The target is a DUF2188 domain-containing protein from Mesorhizobium.

Target sequence: MICCMKVFQASFRGVAITAAKYYVFKEGDRWKIRYDGKEYPYDSNSDAVLAAVKAAKAAASCGYDAEVVTQGVDLKWRTEWAS

Starting antibody Fv: VH: EVQLVQSGAEVKKPGESLKISCKGSGYNLINGIIGWVRQMPGKGLEWMGIILIRDSDTRYSPSFQGQVTISADKSITTAYLQWSSLKASDTAMYYCARLSVLRGGAASYWGQGTLVTVSS VL: DIVMTQTPLSSPVTLGQPASISCRSSQSLLNDDDDTPLSWLQQRPGQPPRLLIYKVSYFFSGVPDRFSGSGAGTDFTLKISRVEAEDVGVYYCMQAVQEPYTFGGGTKVEIK

In silico complex, binder last:
Amino acid sequence: MICCMKVFQASFRGVAITAAKYYVFKEGDRWKIRYDGKEYPYDSNSDAVLAAVKAAKAAASCGYDAEVVTQGVDLKWRTEWAS
Amino acid sequence: EVQLVQSGAEVKKPGESLKISCKGSGYNLINGIIGWVRQMPGKGLEWMGIILIRDSDTRYSPSFQGQVTISADKSITTAYLQWSSLKASDTAMYYCARLSVLRGGAASYWGQGTLVTVSS
Amino acid sequence: DIVMTQTPLSSPVTLGQPASISCRSSQSLLNDDDDTPLSWLQQRPGQPPRLLIYKVSYFFSGVPDRFSGSGAGTDFTLKISRVEAEDVGVYYCMQAVQEPYTFGGGTKVEIK
């Protein structure tokens, strides 16, 4: 994971806060991670979650606010990991 | 993991000064946003103000503007709440909380609280 | 300031029965990014507050499925599908749309 990898997703009092949010969900037969407007396919839920959490932890170690959320079959989002 | 540890309980007399602390540990400390919350005995929660640790940019809720000082020392990832002259009405539990912009400003992590008792 | 009004003030509930807590804001909580910065906190007796739900319906870490959040605009609801003994405490809604951030007045959930 590269510490310079940034996603501008949020603003606080008009100040941009560098942050990284990873959405894990199933679409068709594939699990996917959505990050920075792009999607990355995975063969399983566990593979997607492990990859997203690894990436989020790396971003958090660089001082970024970081989060992984997973969508359940009920379509609700649940925090898998957060800085 | 993110943790916030507050300084211990205080018993003070009116007119005395006080500075209490909230030390953060864990991820994302560089961009920490810390808020202070008052809970008077038997009452609800009130925002006092917030501070961005990185640059000490501070905003107060209007009812607390001029009543307290919120400050930070980013070298030890610590936020402070201080009074120059305590009143009996300052008797309350004081919490620090870490806000998350990703979570819509939600207060994701909370300190254990610092009980401040101000009495003659 | 955005005023957050919670009802009921007290919700005595039989174990295993549902509870529903309402939060109404004095103005819309929809922000310029089409997000709704509305969260729910739980404060158990003698403990600091704990985040349950953020952005209306997202579950924070470790929050049981029996909790759920919903709503839009100015009307929001926290539901507990089956109240357990550990759910006793005071629940607060909070907005972070504009400063000063504000809390609702709280709803006490207790077992009768």

All structures and binding outcomes here are computational estimates, and none has been measured.

The first variant carries H:N31Y, H:L102T and H:Y109F (H: and L: mark the antibody's heavy and light chains, each numbered sequentially; target residues have no prefix). Given these mutations, the model expects much weaker binding than for the starting design, our baseline. In that design, H:Asn31 in CDR-H1 hydrogen-bonds to the backbone of Gly63. In CDR-H3, H:Leu102 lies against Ala19, Lys21, Asp65 and Ala66, while H:Tyr109 hydrogen-bonds to the backbone of Ala82 and Ser83. Threonine offers less nonpolar surface than leucine, phenylalanine lacks tyrosine's hydroxyl, and tyrosine is much bulkier than asparagine. The variant cannot be placed reliably on the target, and any of the three could be responsible.

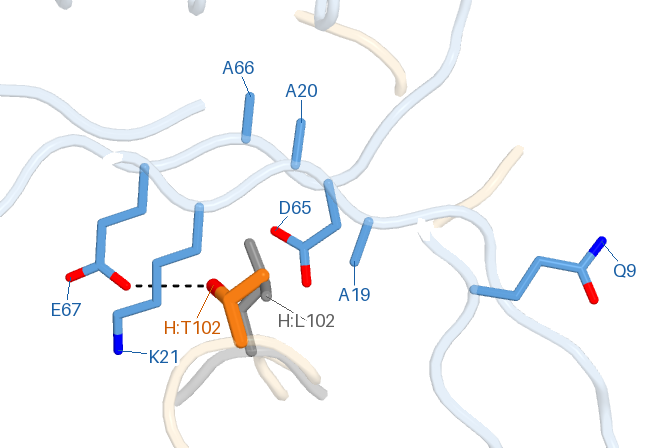
H:L102T near Ala19, Lys21, Asp65 and Ala66, with the old side chain gray, the new one orange and target residues blue. Dashes in these pictures mark polar contacts in a single prediction; only those that persist from model to model count as bonds in the text.

Together, the H:S100A, H:V101F and L:Y58R mutations sharply reduce predicted affinity. In the baseline's CDR-H3, H:Ser100 hydrogen-bonds to Asp65, and H:Val101 sits on a hydrophobic patch formed by Ala10, Phe12 and Ile17. L:Tyr58 in CDR-L2 rests against Trp77. Alanine cannot make serine's side-chain bond, phenylalanine may crowd the patch, and arginine trades a ring for a flexible, charged chain. With no dependable binding geometry, these remain possibilities that we cannot separate.

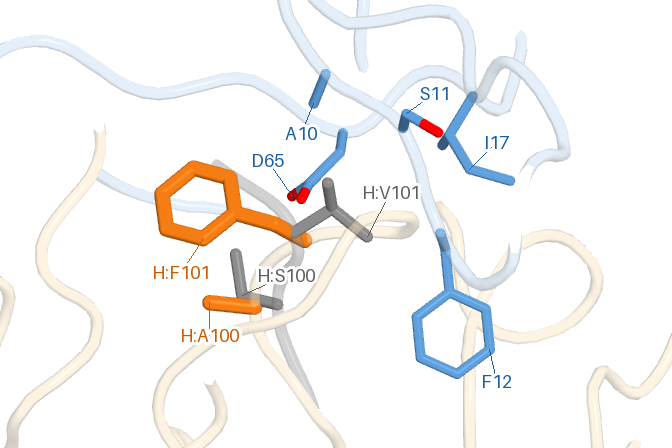
H:V101F and H:S100A, overlaid on the baseline pose, with Ala10, Phe12, Ile17 and Asp65.

Relative to the baseline, H:R103K makes the modelled interaction weaker. H:Arg103 in CDR-H3 lies along Glu67, forms a salt bridge with it, and hydrogen-bonds to the backbone of Ser83. The lysine variant has no well-defined complex. Since the positive charge is retained, the site probably depends on arginine's reach or on its flat guanidinium group, which donates hydrogen bonds in several directions.

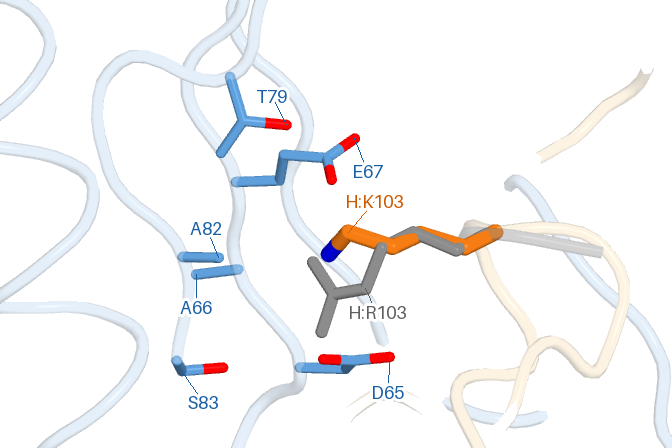
H:R103K, overlaid on the baseline pose, with Asp65, Glu67 and Ser83.

The next variant is H:D57W, and its predicted affinity roughly matches the baseline. H:Asp57 in CDR-H2 has no consistent partner on the target, whereas tryptophan reaches Phe12 and Arg13. Meanwhile, H:Val101 loses its contact with Ala10. The gain and loss may offset each other, a reminder that a new contact need not improve the whole interface. The mutation is not kept.

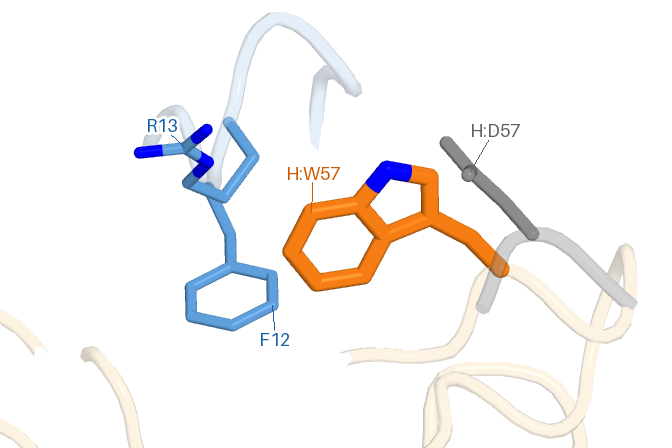
H:D57W beside Phe12 and Arg13.

When L:F59S is applied, binding is expected to weaken greatly. L:Phe59 in CDR-L2 sets its ring against Lys76 and Arg78, while its backbone hydrogen-bonds to the backbone of Trp77 and Thr79, much as neighboring strands pair in a sheet. Serine could in principle make the same backbone bonds, yet the variant finds no convincing position on the target. A reasonable inference is that the ring supports the pairing by covering the nonpolar stems of those two long side chains.

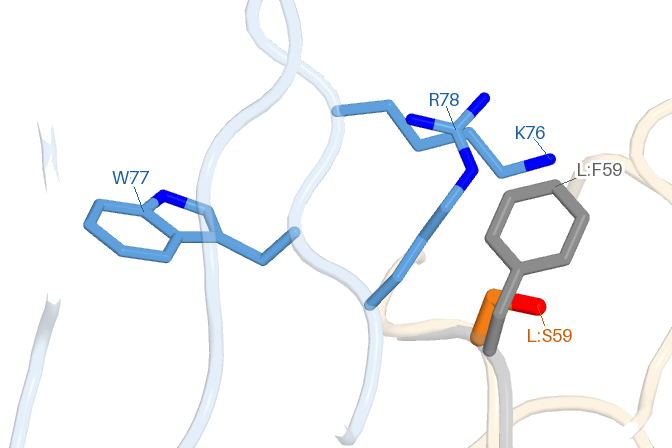
L:F59S with Lys76, Trp77 and Arg78.

Given H:D57Y, H:L102V and L:Y58L, the model expects greatly diminished binding. H:Asp57 has no regular contact to lose, but valine shortens the side chain that reaches Ala19, Lys21, Asp65 and Ala66, and leucine removes the ring next to Trp77. The new contacts cannot be established. Both replacements of H:Leu102 so far are shorter and beta-branched, which may suit this site poorly, although neither is tested alone.

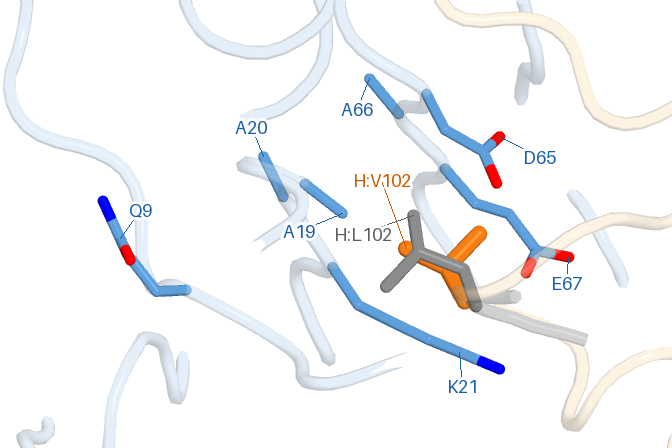
H:L102V among Ala19, Lys21, Asp65, Ala66 and Glu67.

The H:N28I mutation enhances predicted affinity. H:Asn28 in CDR-H1 lies against the target loop at Gly63 and Tyr64, whereas isoleucine only grazes Ala60 and Gly63. Its neighbors change too: H:Ile30 now meets Gly63 and forms a backbone-to-backbone hydrogen bond with it, and H:Asn31 gives up its bond to Gly63 for contact with Ile17. Farther away, H:Val101 loses Ile17 and L:Tyr101 loses Phe12. The benefit seems to come from how CDR-H1 settles on the target more than from isoleucine's own contacts. This variant becomes the baseline.

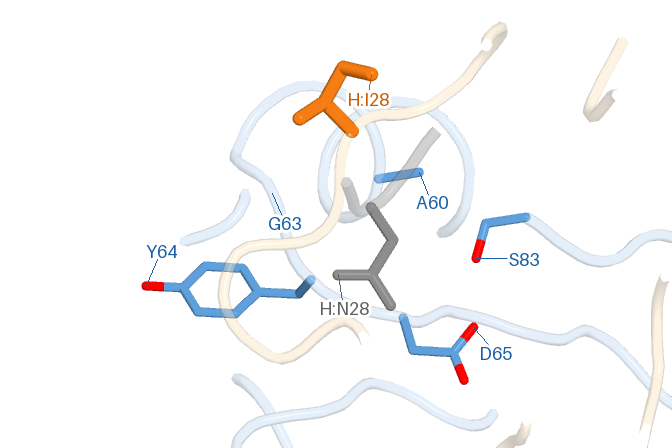
H:N28I with Ala60, Gly63 and Tyr64.

Relative to this new baseline, H:Y27S makes the computed interaction weaker. H:Tyr27 in CDR-H1 spans Ala60 and Ser61 on a helix and Trp81 and Ser83 at the end of the target chain. Serine holds none of these contacts, presumably because it is too short. L:Tyr101 regains Phe12, but that does not appear to compensate.

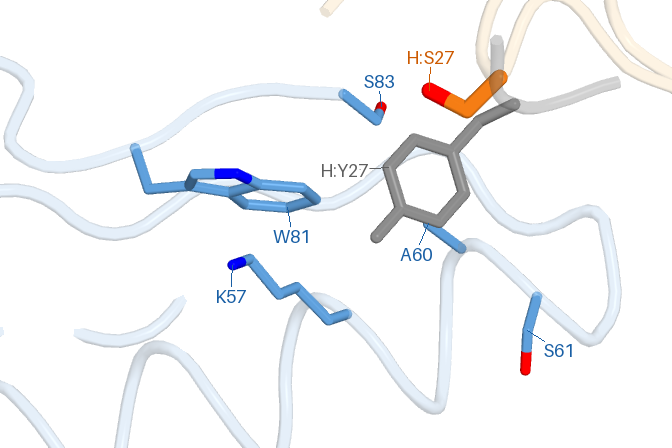
H:Y27S with Ala60, Ser61, Trp81 and Ser83.

The next variant combines H:N31M, H:R103Y and L:F59Q, and predicted affinity falls far below the baseline. Before mutation, H:Asn31 touches Ile17, H:Arg103 forms salt bridges with both Asp65 and Glu67, and L:Phe59 covers Lys76 and Arg78. Tyrosine removes the charge facing the acidic pair, and glutamine puts a polar chain in place of a ring. Either could be costly, and methionine may contribute, but the modelled complex is too uncertain to show what happens.

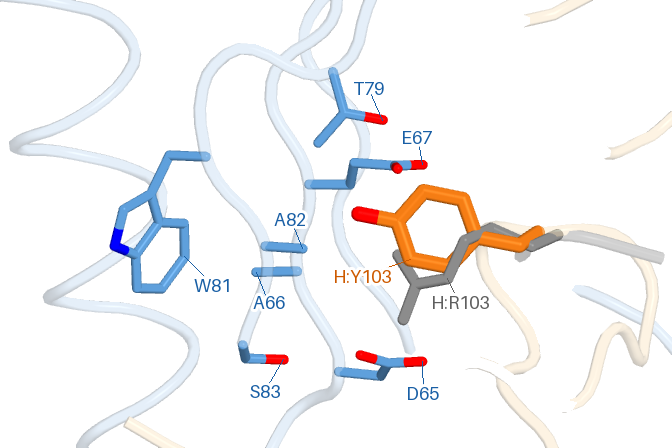
H:R103Y, overlaid on the baseline pose, with Asp65, Glu67, Trp81 and Ser83.

When H:Y27L is applied, the predicted hold on the target weakens. Leucine keeps tyrosine's contacts with Trp81 and Ser83 but loses Ala60 and Ser61, while H:Val101 recovers Ile17. A medium-sized hydrophobic side chain apparently serves only one side of the site that tyrosine spans.

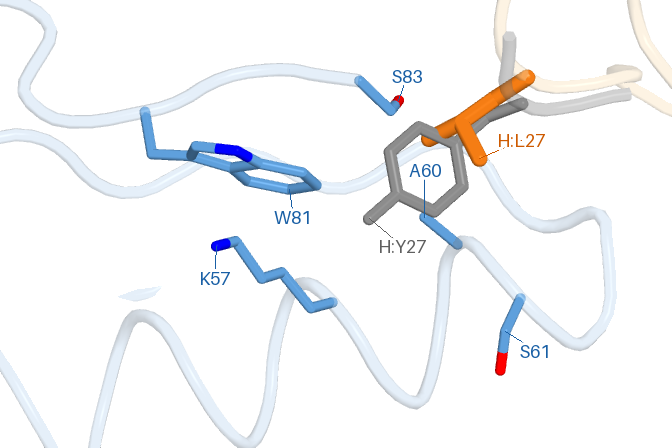
H:Y27L with Lys57, Ala60, Ser61, Trp81 and Ser83.

Given H:R103H, the model expects much poorer binding. Histidine is shorter than arginine and mostly uncharged at neutral pH, so it is unlikely to reproduce the salt bridges to Asp65 and Glu67. No trustworthy arrangement of the complex emerges. Taken with the lysine result, this suggests that the acidic pair calls for both arginine's charge and its shape.

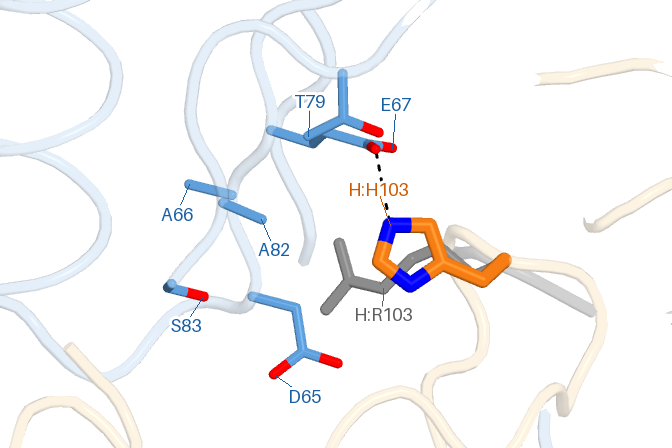
H:R103H near Asp65, Glu67, Thr79 and Ser83.

The L:Y54K mutation greatly reduces predicted affinity. L:Tyr54 is a framework residue, yet it takes part in the interface through a hydrogen bond to Glu67. Lysine might seem a natural partner for glutamate, but the target's Lys21 is already close to L:Lys55, and H:Arg103 already engages Glu67. Excess positive charge, or loss of the rigid ring that positions the hydroxyl, could explain the result. The variant's placement is too doubtful to tell which.

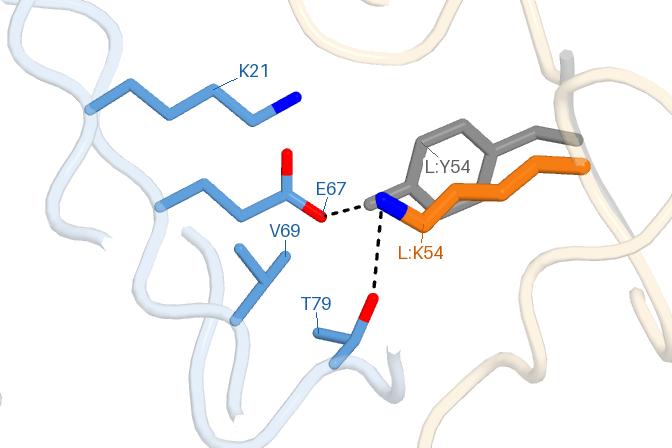
L:Y54K with Lys21, Glu67, Val69 and Thr79.

Relative to the baseline, H:S100L makes the modelled interaction far weaker. Serine's small hydroxyl group hydrogen-bonds to Asp65. Leucine cannot make that bond and would bring nonpolar bulk up to a carboxylate, though its actual contacts are unresolved. This single mutation suggests that the position needs small size, a hydrogen-bond donor, or both.

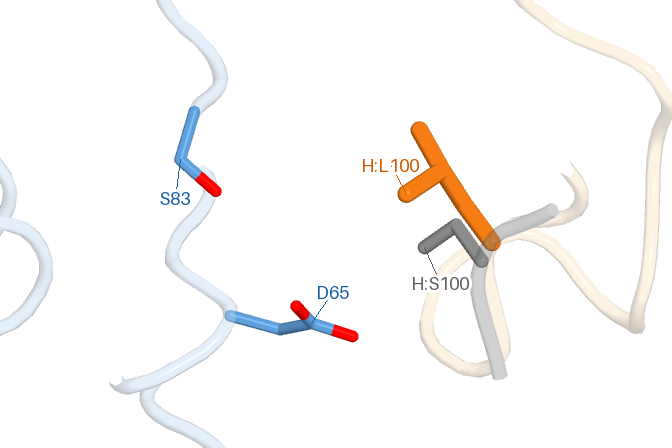
H:S100L with Asp65 and Ser83.

The next variant carries H:R54G, L:F59W and L:A96S, and predicted affinity rises far above the baseline. H:Arg54 in CDR-H2 only brushes Val15 and Ala16, and glycine makes no lasting contact. L:Trp59 keeps phenylalanine's contacts with Lys76 and Arg78, along with the backbone bonds to Trp77 and Thr79. In CDR-L3, neither L:Ala96 nor L:Ser96 consistently touches the target. Elsewhere, H:Ile50 exchanges its contact with Phe12 for a backbone hydrogen bond to Arg13, H:Leu52 gains Phe12, and H:Val101 regains Ile17.

Glycine may let CDR-H2 settle around Phe12 and Arg13, and tryptophan's larger ring may cover its partners more fully. Because the mutations arrive together, none can be given the credit. All three are carried into the new baseline.

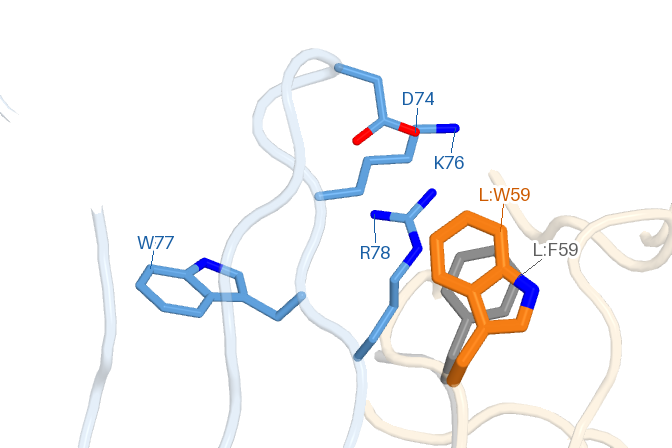
L:F59W with Asp74, Lys76, Trp77 and Arg78.

When H:Y27F is applied, binding is expected to weaken sharply. Phenylalanine keeps Ala60 and Ser61 but loses Trp81 and Ser83, the reverse of leucine's pattern. L:Trp59 also loses its backbone bond to Trp77. A new salt bridge from H:Arg98 to Asp65 and a hydrogen bond from H:Arg103 to the Ser83 backbone do not appear to make up the difference. Tyrosine's hydroxyl may help seat the ring across both surfaces, since no replacement tried spans them. The contacts do not fully explain why so small a change costs so much, and the baseline stands.

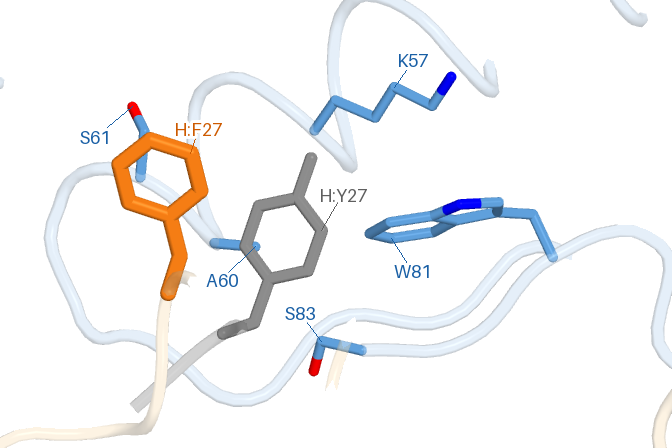
H:Y27F among Lys57, Ala60, Ser61, Trp81 and Ser83.

The best design overall carries H:N28I, H:R54G, L:F59W and L:A96S. It is predicted to bind far better than the starting design, and its interface is modelled with confidence.

Final sequence: VH: EVQLVQSGAEVKKPGESLKISCKGSGYILINGIIGWVRQMPGKGLEWMGIILIGDSDTRYSPSFQGQVTISADKSITTAYLQWSSLKASDTAMYYCARLSVLRGGAASYWGQGTLVTVSS VL: DIVMTQTPLSSPVTLGQPASISCRSSQSLLNDDDDTPLSWLQQRPGQPPRLLIYKVSYWFSGVPDRFSGSGAGTDFTLKISRVEAEDVGVYYCMQSVQEPYTFGGGTKVEIK

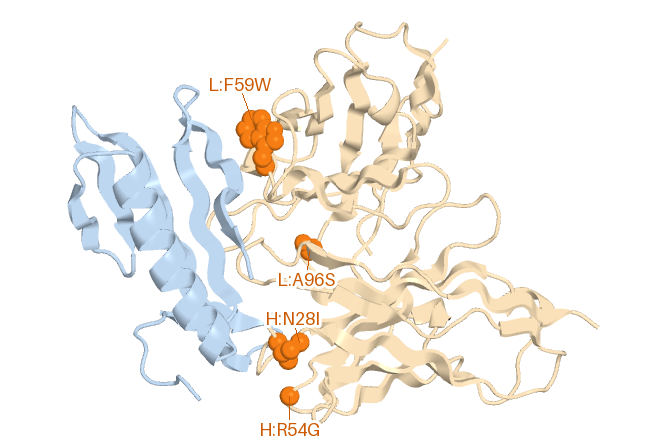
The whole final complex, with the target pale blue, the binder pale orange and the side chains that differ from the start as orange spheres.

For this target, the predictions favor a binder that meets the acidic pair Asp65 and Glu67 with well-placed polar groups: arginine at H:103, a small hydroxyl at H:100 and tyrosine at L:54. Beside them, H:Val101 covers Ala10, Phe12 and Ile17, and H:Leu102 lies across the strands around Ala19 and Ala66. Keeping these aliphatic side chains looks prudent, though they are changed only in combination with other mutations.

Along the strand from Lys76 to Thr79, the predictions favor backbone pairing supported by a large aromatic residue at L:59, tryptophan in the best design. Between the helix and the end of the target chain, they favor tyrosine specifically at H:27. Isoleucine at H:28 is preferred to asparagine, apparently for its effect on the surrounding loop, while glycine at H:54 and serine at L:96 are supported only as a set with L:Trp59.

The changes to avoid, on these predictions, are nonpolar bulk at H:100, lysine at L:54 and a small polar residue at L:59. Even conservative swaps, such as lysine for H:Arg103 or phenylalanine for H:Tyr27, are expected to weaken binding where one side chain serves several partners.